# Fitting an antibody to a helix-turn-helix surface

This site on a Collinsella helix-turn-helix domain protein mixes hydrophobic side chains, exposed loop backbone and charges of both signs. An antibody Fv must cover the oily parts without leaving polar groups stripped of water and unpartnered.

Target sequence: MQLTAKDPTAQLIDELDEVIANFKKRMAEQPMPCGSRALAFAMQAGLPPRMTYNVSDTAKYLGVDVKTLREEHKAGRLAFIIPVGQERGARIKVDEVDRWLAEN

Starting Fv: VH: QVQLVQSGAEVKKPGSSVKVSCKASGYTSNFFQMNWVRQAPGQGLEWMGWISFIIGLAYYNPKFKGRVTITADKSTSTAYMELSSLRSEDTAVYYCARVDFDDDRVYWGQGTTVTVSS VL: DIVMTQSPDSLAVSLGERATINCRSSQSVLDSDGDNYLEWYQQKPGQPPKLLIYKASNRASGVPDRFSGSGSGTDFTLTISSLQAEDVAVYYCFHNYSTPDTFGGGTKVEIK

Co-folded model of the target and the binder:
């Protein structure tokens, strides 16, 4: 049995998907979506919009090595959100990346 | 498929500068860094620095800091490496190497021979 | 600077036999997340280098199964399980763990 244009649930899902796709496209085309260069870079890299990203994804959307971010963190120039008692699972706020980009 | 094409061979006098270009062709994105690596005749490989095409910041091997400038032109997908105050020991093949974060691949240019002779 | 020391400087291996190349770093290149920032490159005469192995043990796209990397921390090995004629090259280890990035001195592999 084929789903048709008369199926209200399937049609609604299609309409919502289109709205979401259009919104993502418009946000990706902004130089600073929601006032953030970092978020713009992340969305252009194909990452879902988030307020934080792990170190690997942050390196990806900035086009830098992970070591660059870790060296900046060790130097006190870039803050990480690190789980208590461990260095694993570190995340970097898009606001912190924006501050870091403005100072460099 | 990404291809990197470098500018042609150069013969330079000591004390002058050289600027090597590296243009990416094929489908490309901005989510990469461009590295510069050199190789003197009969010698191994030496990393010089890199630039992020996304943020435009360059990072250098301290050995070359002060003589090397790495830049990028996003509109032409071209990176440049300029080495100043050339010496005979700067005679080498200069490679660009693109590290893509989208597909975790490394692409190399064909190399540019720079000969520094008096 | 982290110094990368390769051994041997050169190696002659019969076709179809195993070639083993060692690399030792002067400091650990193992990250706190458990990744080794160690790569292996192949360079044939007159050609640019080509990435073979990244993060010590992961084969790059398009690299034949006969190439494998192992090791952790400071001691690493590149193995070519069955040497082919097209494997004649110089092999370099390389770290990108800390600035500056450095290459090993290279190991020339030849057919015996």
């Amino acid at each position: 049995m084929q789903l048709t244009a008369k199926d209200p649930t399937a049609q609604l899902i299609d309409e919502l998907d289109e709205v979401i796709a259009n919104f993502k496209k418009r946000m990706a085309e902004q130089p600073m979506p929601c006032g953030s260069r970092a978020l713009a870079f992340a969305m252009q890299a194909g990452l879902p919009p988030r307020m934080t990203y792990n170190v690997s994804d942050t390196a990806k959307y900035l086009g830098v090595d992970v070591k660059t971010l870790r060296e900046e963190h060790k130097a006190g120039r870039l803050a990480f959100i690190i789980p208590v008692g461990q260095e694993r699972g570190a995340r970097i706020k898009v606001d912190e990346v924006d501050r870091w980009l403005a100072e460099n | 498929q990404v291809q990197l094409v470098q500018s042609g061979a150069e013969v330079k006098k000591p004390g002058s500068s050289v600027k090597v270009s590296c243009k990416a062709s094929g489908y490309t994105s901005n989510f990469f860094q461009m590295n510069w690596v050199r190789q003197a005749p009969g010698q191994g490989l030496e990393w010089m620095g890199w630039i992020s095409f996304i943020i435009g910041l360059a990072y250098y091997n301290p050995k070359f800091k002060g003589r090397v400038t790495i830049t990028a032109d996003k509109s032409t997908s071209t990176a440049y490496m300029e080495l100043s105050s050339l010496r005979s020991e700067d005679t080498a093949v200069y490679y660009c190497a693109r590290v893509d974060f989208d597909d975790d691949r490394v692409y190399w240019g064909q190399g540019t021979t720079v000969t520094v002779s008096s | 600077d982290i110094v990368m020391t390769q051994s041997p400087d050169s190696l002659a291996v019969s076709l179809g036999e195993r070639a083993t190349i060692n690399c030792r770093s002067s400091q650990s290149v193992l990250d706190s997340d458990g990744d080794n920032y160690l790569e292996w490159y192949q360079q044939k005469p007159g050609q640019p280098p080509k990435l073979l192995i990244y993060k010590a043990s992961n084969r790059a796209s398009g690299v034949p199964d006969r190439f494998s990397g192992s090791g952790s921390g400071t001691d690493f090995t590149l193995t070519i399980s069955s040497l082919q004629a097209e494997d004649v090259a110089v092999y370099y280890c390389f770290h990108n763990y800390s600035t500056p990035d450095t290459f090993g001195g290279g190991t020339k592999v030849e057919i015996k």

All structures and outcomes here come from computational prediction of the interface, not from measurement. Numbering is sequential along each chain.

Initially, heavy-chain Ile54 and Ile55 rest against target Phe41 and Leu62, while light-chain aspartates pair with target Lys67 and Arg70.

## 1. Light-chain Ser98

Mutating light-chain serine 98 to glutamate leaves the modelled interface about level. Both side chains only graze target Lys67 and Glu71, so the added charge finds no firm partner. Serine stays.

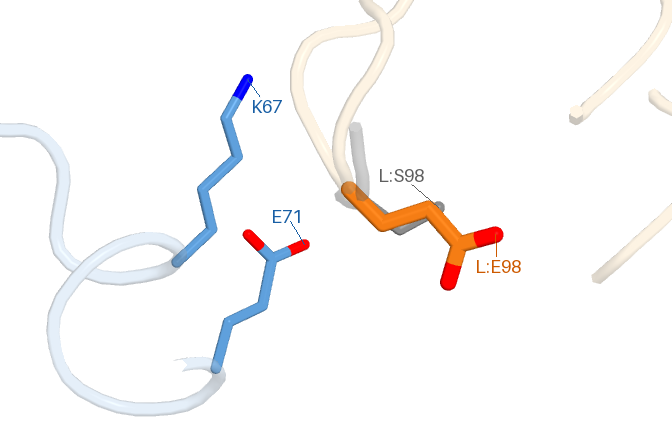
Light-chain serine 98 to glutamate near target Lys67 and Glu71, with the old side chain gray, the new orange and target residues blue. The close-ups each come from a single predicted structure, whose polar contacts are dashed; the discussion ignores those that don't recur across predictions.

## 2. Heavy-chain Ile54, light-chain Ser98

Heavy-chain isoleucine 54 to leucine, with light-chain serine 98 to glutamate, is predicted to destabilize the complex. Leucine keeps target Phe41 and Leu62 but loses Tyr61 and Gly63, and neighbouring heavy-chain Ser52 and Ile55 also lose packing. The glutamate remains peripheral, suggesting that the cost lies in how this heavy-chain loop sits. Neither mutation is kept.

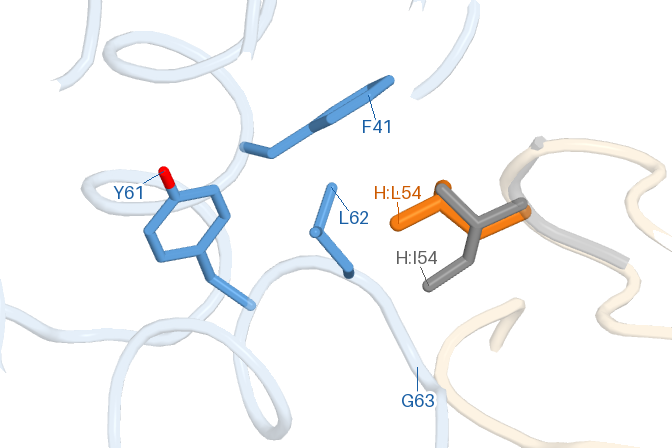
Heavy-chain isoleucine 54 to leucine near target Phe41, Tyr61, Leu62 and Gly63, with the old binder overlaid on the new pose.

## 3. Heavy-chain Phe31 and Leu57, light-chain Ser32

Heavy-chain phenylalanine 31 to tyrosine and leucine 57 to aspartate, with light-chain serine 32 to proline, make little predicted difference. Tyrosine adds hydrogen bonds to the backbone of target Gln44 and Ala45, and proline meets target Arg70, but aspartate largely gives up target Asn104. These effects may cancel, and the starting design stands.

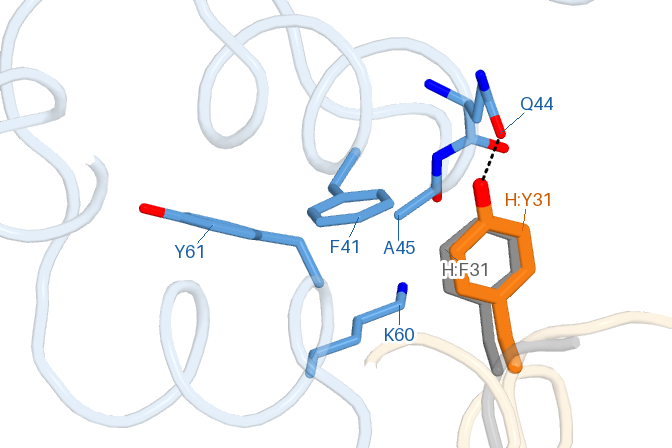
Heavy-chain phenylalanine 31 to tyrosine near target Gln44, Ala45 and Tyr61.

## 4. Light-chain Ser32, Tyr37 and Ser98

Light-chain serine 32 to glutamate, tyrosine 37 to tryptophan and serine 98 to aspartate are together predicted to be neutral. Glutamate forms a salt bridge with target Arg70 and tryptophan reaches target Val66. However, aspartate approaches target Glu71, where repulsion may offset those additions. None is retained.

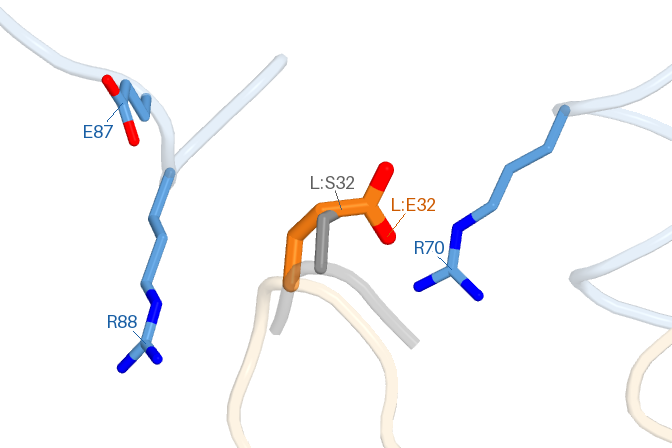
Light-chain serine 32 to glutamate near target Arg70, Glu87 and Arg88.

## 5. Heavy-chain Ser52 and Tyr59

With heavy-chain serine 52 to alanine and tyrosine 59 to lysine, the modelled interface improves. Alanine gives up hydrogen bonds to the backbone of target Leu62 and Gly63. Lysine trades packing against target Thr68 for a salt bridge to Glu72, despite nearby Arg77. Heavy-chain Gln33 also gains contact with target Val64 and the Asp65 backbone. Either the charge pair or the resettled loops could explain the gain. This mutant becomes the best design so far.

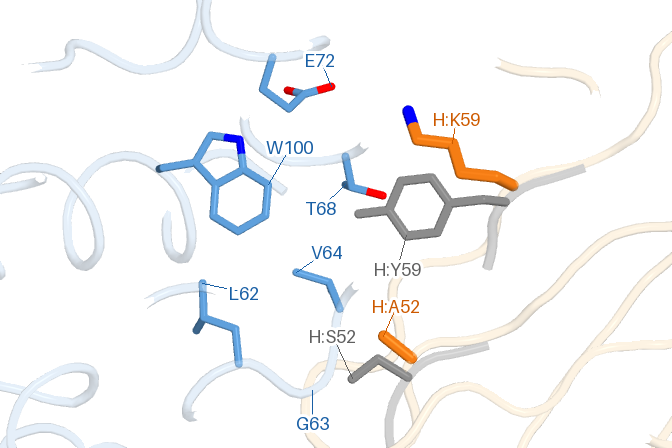
Heavy-chain serine 52 to alanine and tyrosine 59 to lysine near target Leu62, Gly63, Thr68 and Glu72.

## 6. Light-chain Ser98

In this new background, light-chain serine 98 to glutamate brings neither predicted gain nor loss. Like serine, it merely skims target Lys67 and Glu71, and it is dropped.

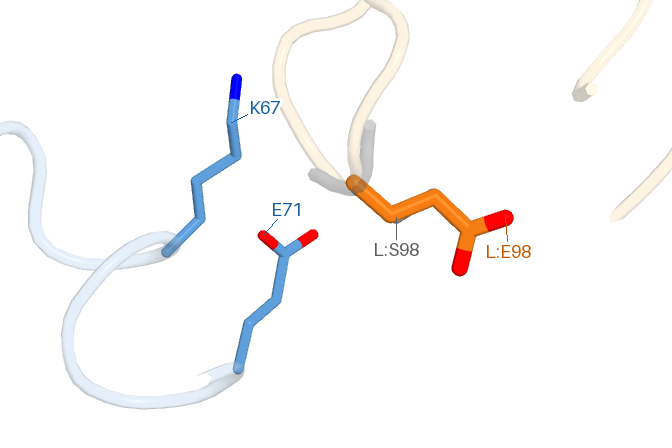
Light-chain serine 98 to glutamate near target Lys67 and Glu71.

## 7. Heavy-chain Ile54

Heavy-chain isoleucine 54 to leucine, now alone, gives a large predicted gain and is carried forward. Both isomers touch target Phe41 and Leu62, so their contacts do not explain the difference. Leucine branches farther from the backbone and may fit better beside heavy-chain Ala52. Since it accompanies a loss in mutant 2, its value appears to depend on its surroundings.

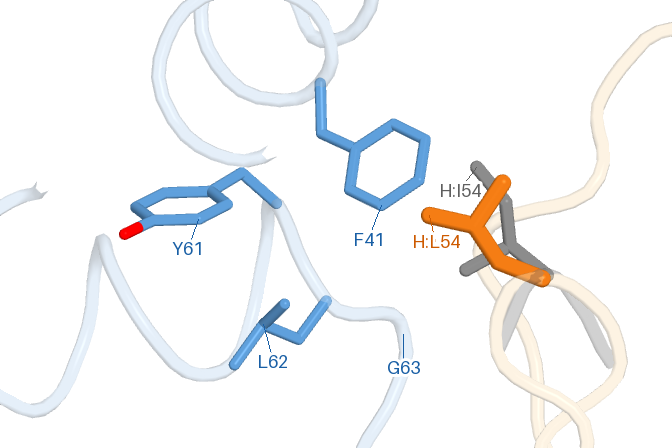
Heavy-chain isoleucine 54 to leucine near target Phe41 and Leu62.

## 8. Heavy-chain Asp102, light-chain Tyr37 and Asn96

Heavy-chain aspartate 102 to leucine, with light-chain tyrosine 37 to tryptophan and asparagine 96 to threonine, is predicted to stabilize the complex. Where aspartate hardly reaches the target, leucine lies against its Ala45 and Lys60, plausibly using the lysine's hydrocarbon stem. The larger tryptophan ring covers target Val66, while threonine stays marginal to target Lys67. Added nonpolar contact probably helps, although no mutation is isolated. All three join the best design so far.

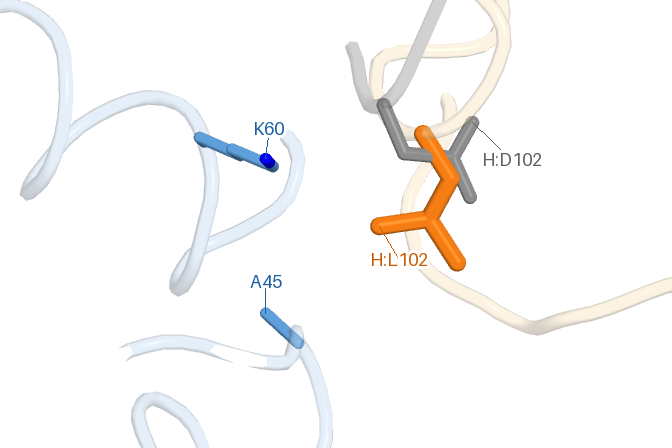
Heavy-chain aspartate 102 to leucine near target Ala45 and Lys60, with the old binder overlaid on the new pose.

## 9. Heavy-chain Asn30

After heavy-chain asparagine 30 to serine, the modelled interface holds steady. Neither residue makes lasting contact with the target, and asparagine stays.

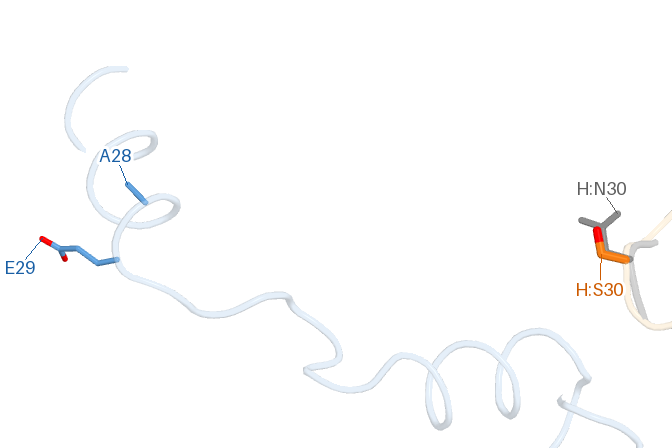
Heavy-chain asparagine 30 to serine, shown with target Ala28 and Glu29.

## 10. Heavy-chain Tyr27 and Ile55

Heavy-chain tyrosine 27 to isoleucine and isoleucine 55 to valine leave predicted stability much the same. The first position has no persistent target contact. Valine keeps target Leu101 but loses Trp100, apparently a tolerable trim. Neither is adopted.

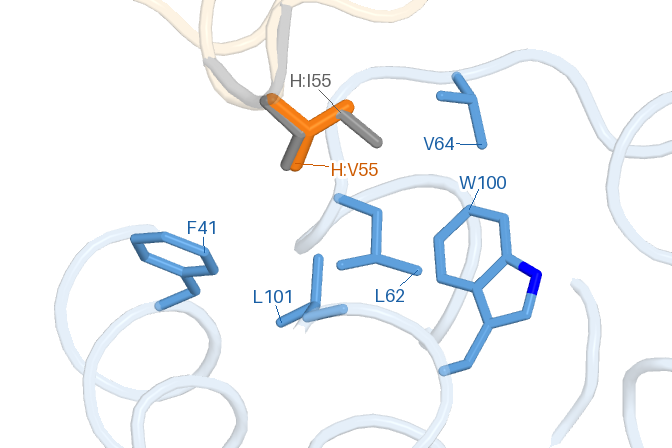
Heavy-chain isoleucine 55 to valine near target Trp100 and Leu101.

## 11. Heavy-chain Leu102, light-chain Ser98

Heavy-chain leucine 102 to valine plus light-chain serine 98 to proline produces a predicted loss. The shorter valine no longer reaches target Ala45 or Lys60, and adjacent heavy-chain Phe101 loses that lysine too. Reach seems important, although proline, which only brushes target Glu71, could also distort its own loop. The mutant is set aside.

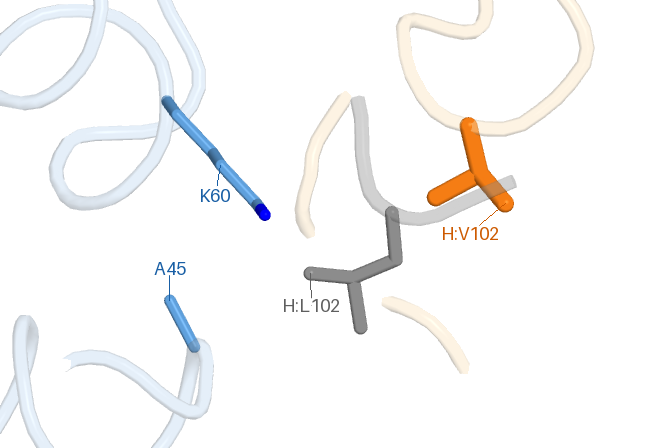
Heavy-chain leucine 102 to valine near target Ala45 and Lys60.

## 12. Light-chain Tyr97

Light-chain tyrosine 97 to serine has little predicted effect. Both sit at the fringe of target Lys67, and a lost hydrogen bond between the light-chain Ser32 backbone and target Arg88 carries no evident cost. Tyrosine remains.

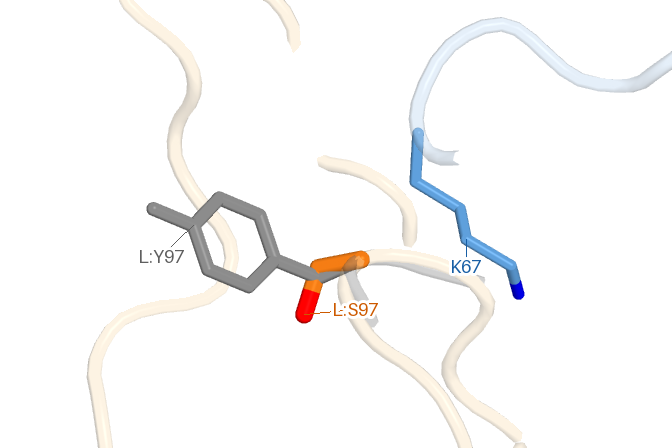
Light-chain tyrosine 97 to serine near target Lys67.

## 13. Heavy-chain Phe32

Changing heavy-chain phenylalanine 32 to tyrosine is neutral in the model. Either ring scarcely meets target Gly63, and the hydroxyl gains no target partner. Phenylalanine is retained.

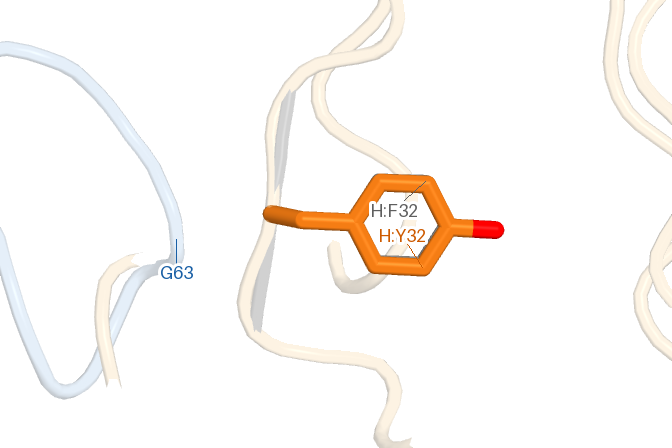
Heavy-chain phenylalanine 32 to tyrosine near target Gly63.

## 14. Light-chain Ser32 and Thr96

Light-chain serine 32 to glycine and threonine 96 to leucine leave the modelled interface comparable. Glycine loses serine's hydrogen bond to target Arg70 but preserves the backbone bond to Arg88, which needs no side chain. Leucine, like threonine, only skirts target Lys67. Neither is carried forward.

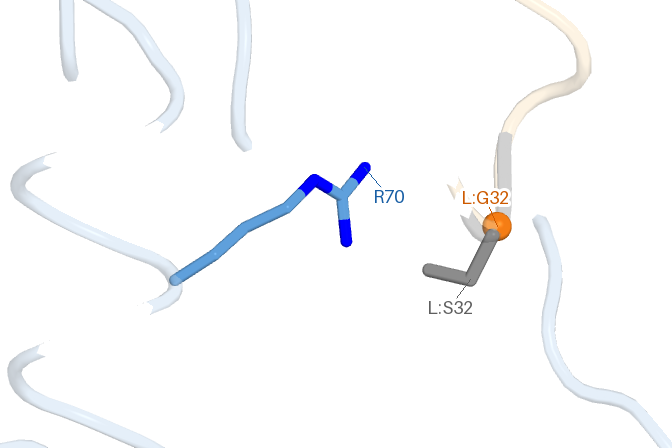
Light-chain serine 32 to glycine near target Arg70.

## 15. Heavy-chain Phe31 and Ile55, light-chain Asp31

With heavy-chain phenylalanine 31 to isoleucine and isoleucine 55 to histidine, plus light-chain aspartate 31 to leucine, the modelled interface deteriorates sharply. Removing the phenyl ring loses target Tyr61, and removing the carboxylate breaks a salt bridge to target Arg70. Histidine exchanges target Trp100 for Phe41 and Leu62, bonding to the latter's backbone, but puts a polar ring among oily residues. Any of these could contribute, and all are discarded.

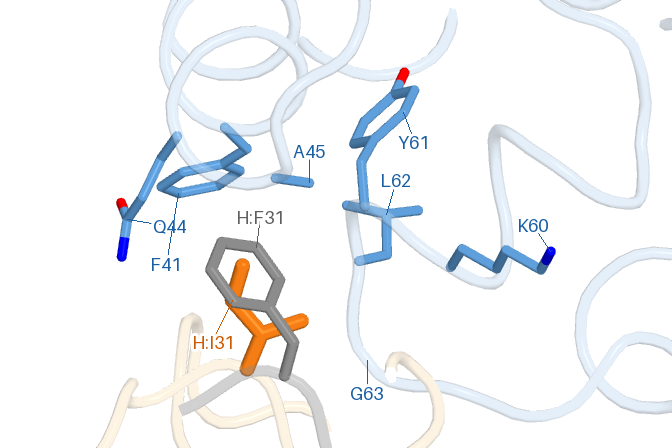
Heavy-chain phenylalanine 31 to isoleucine near target Gln44, Ala45 and Tyr61.

## 16. Heavy-chain Ala52 and Leu54, light-chain Ser98

Heavy-chain alanine 52 to serine and leucine 54 to valine, with light-chain serine 98 to glutamate, are predicted to destabilize the complex. Serine regains its bonds to the backbone of target Leu62 and Gly63, valine keeps target Phe41 and Leu62 while adding Gly63, and glutamate stays peripheral. Yet heavy-chain Gln33 loses packing with target Val64 and Asp65, and heavy-chain Phe101 with that same aspartate. The local additions may compromise the wider fit. The best design so far stands.

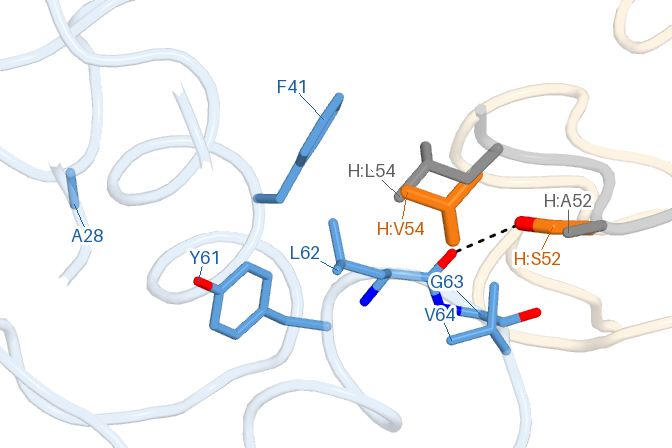
Heavy-chain leucine 54 to valine and alanine 52 to serine near target Phe41, Leu62, Gly63 and Val64.

## 17. Heavy-chain Phe31, Leu54 and Phe101

Heavy-chain phenylalanine 31 to asparagine, leucine 54 to glutamine and phenylalanine 101 to glutamate cause a large predicted loss. Asparagine gives up packing against target Gln44, Ala45 and Tyr61. Glutamine bonds to the target Tyr61 backbone but loses Leu62, and glutamate loses target Gly63 and Asp65. The polar replacements probably bury less surface and cost more to dehydrate. None is kept.

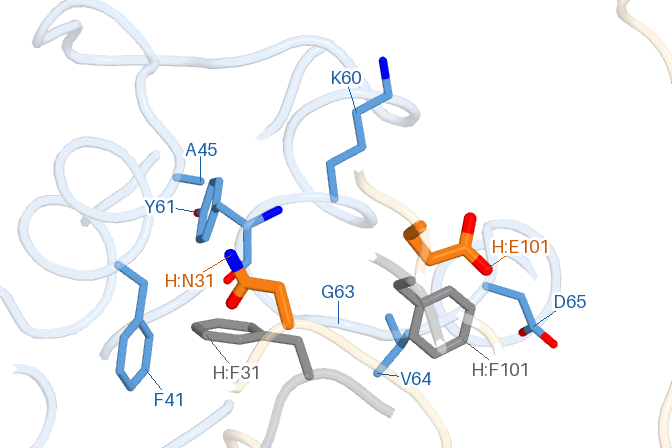
Heavy-chain phenylalanine 31 to asparagine and phenylalanine 101 to glutamate near target Ala45, Lys60, Tyr61 and Val64.

## What the predictions favor

Mutant 8 is the best overall, with a large predicted gain over the start. It carries heavy-chain Ala52, Leu54, Lys59 and Leu102, with light-chain Trp37 and Thr96.

Final Fv: VH: QVQLVQSGAEVKKPGSSVKVSCKASGYTSNFFQMNWVRQAPGQGLEWMGWIAFLIGLAKYNPKFKGRVTITADKSTSTAYMELSSLRSEDTAVYYCARVDFLDDRVYWGQGTTVTVSS VL: DIVMTQSPDSLAVSLGERATINCRSSQSVLDSDGDNWLEWYQQKPGQPPKLLIYKASNRASGVPDRFSGSGSGTDFTLTISSLQAEDVAVYYCFHTYSTPDTFGGGTKVEIK

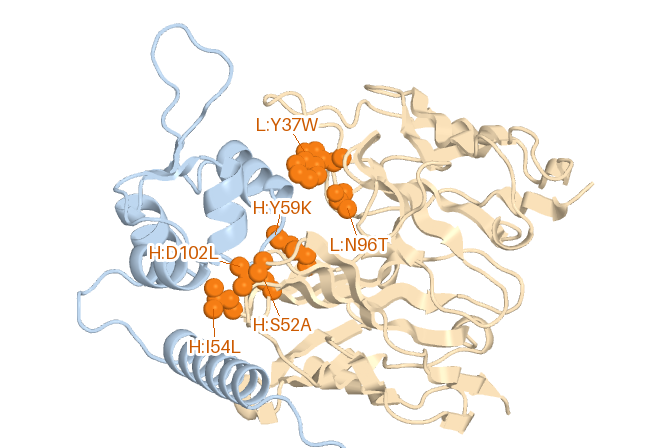
The final complex, with the target pale blue, the binder pale orange and side chains that differ from the start as orange spheres.

The predictions favor a hydrophobic heavy-chain face, with aromatic rings at position 31 against target Gln44, Ala45 and Tyr61, and at 101 over target Gly63 to Asp65. Heavy-chain position 102 appears to need leucine's reach toward target Ala45 and Lys60, while 55 accepts isoleucine or valine beside target Leu101. The clearest single preference is heavy-chain Leu54 against target Phe41 and Leu62, seen with heavy-chain Ala52 and Lys59 present. That lysine's salt bridge is not among the final model's main contacts, so its role is uncertain.

On the light chain, the favored design keeps Asp31 and Asp33 facing target Arg70, Asp101 facing target Lys67, Thr99 bonded to target Glu71, and Trp37 against target Val66. Mutations at the rim generally offer little.

The predictions argue against shrinking the main hydrophobic anchors, making them polar, removing an acidic partner of target Arg70, or buying hydrogen bonds at the expense of packing, though each warning rests on combined mutations.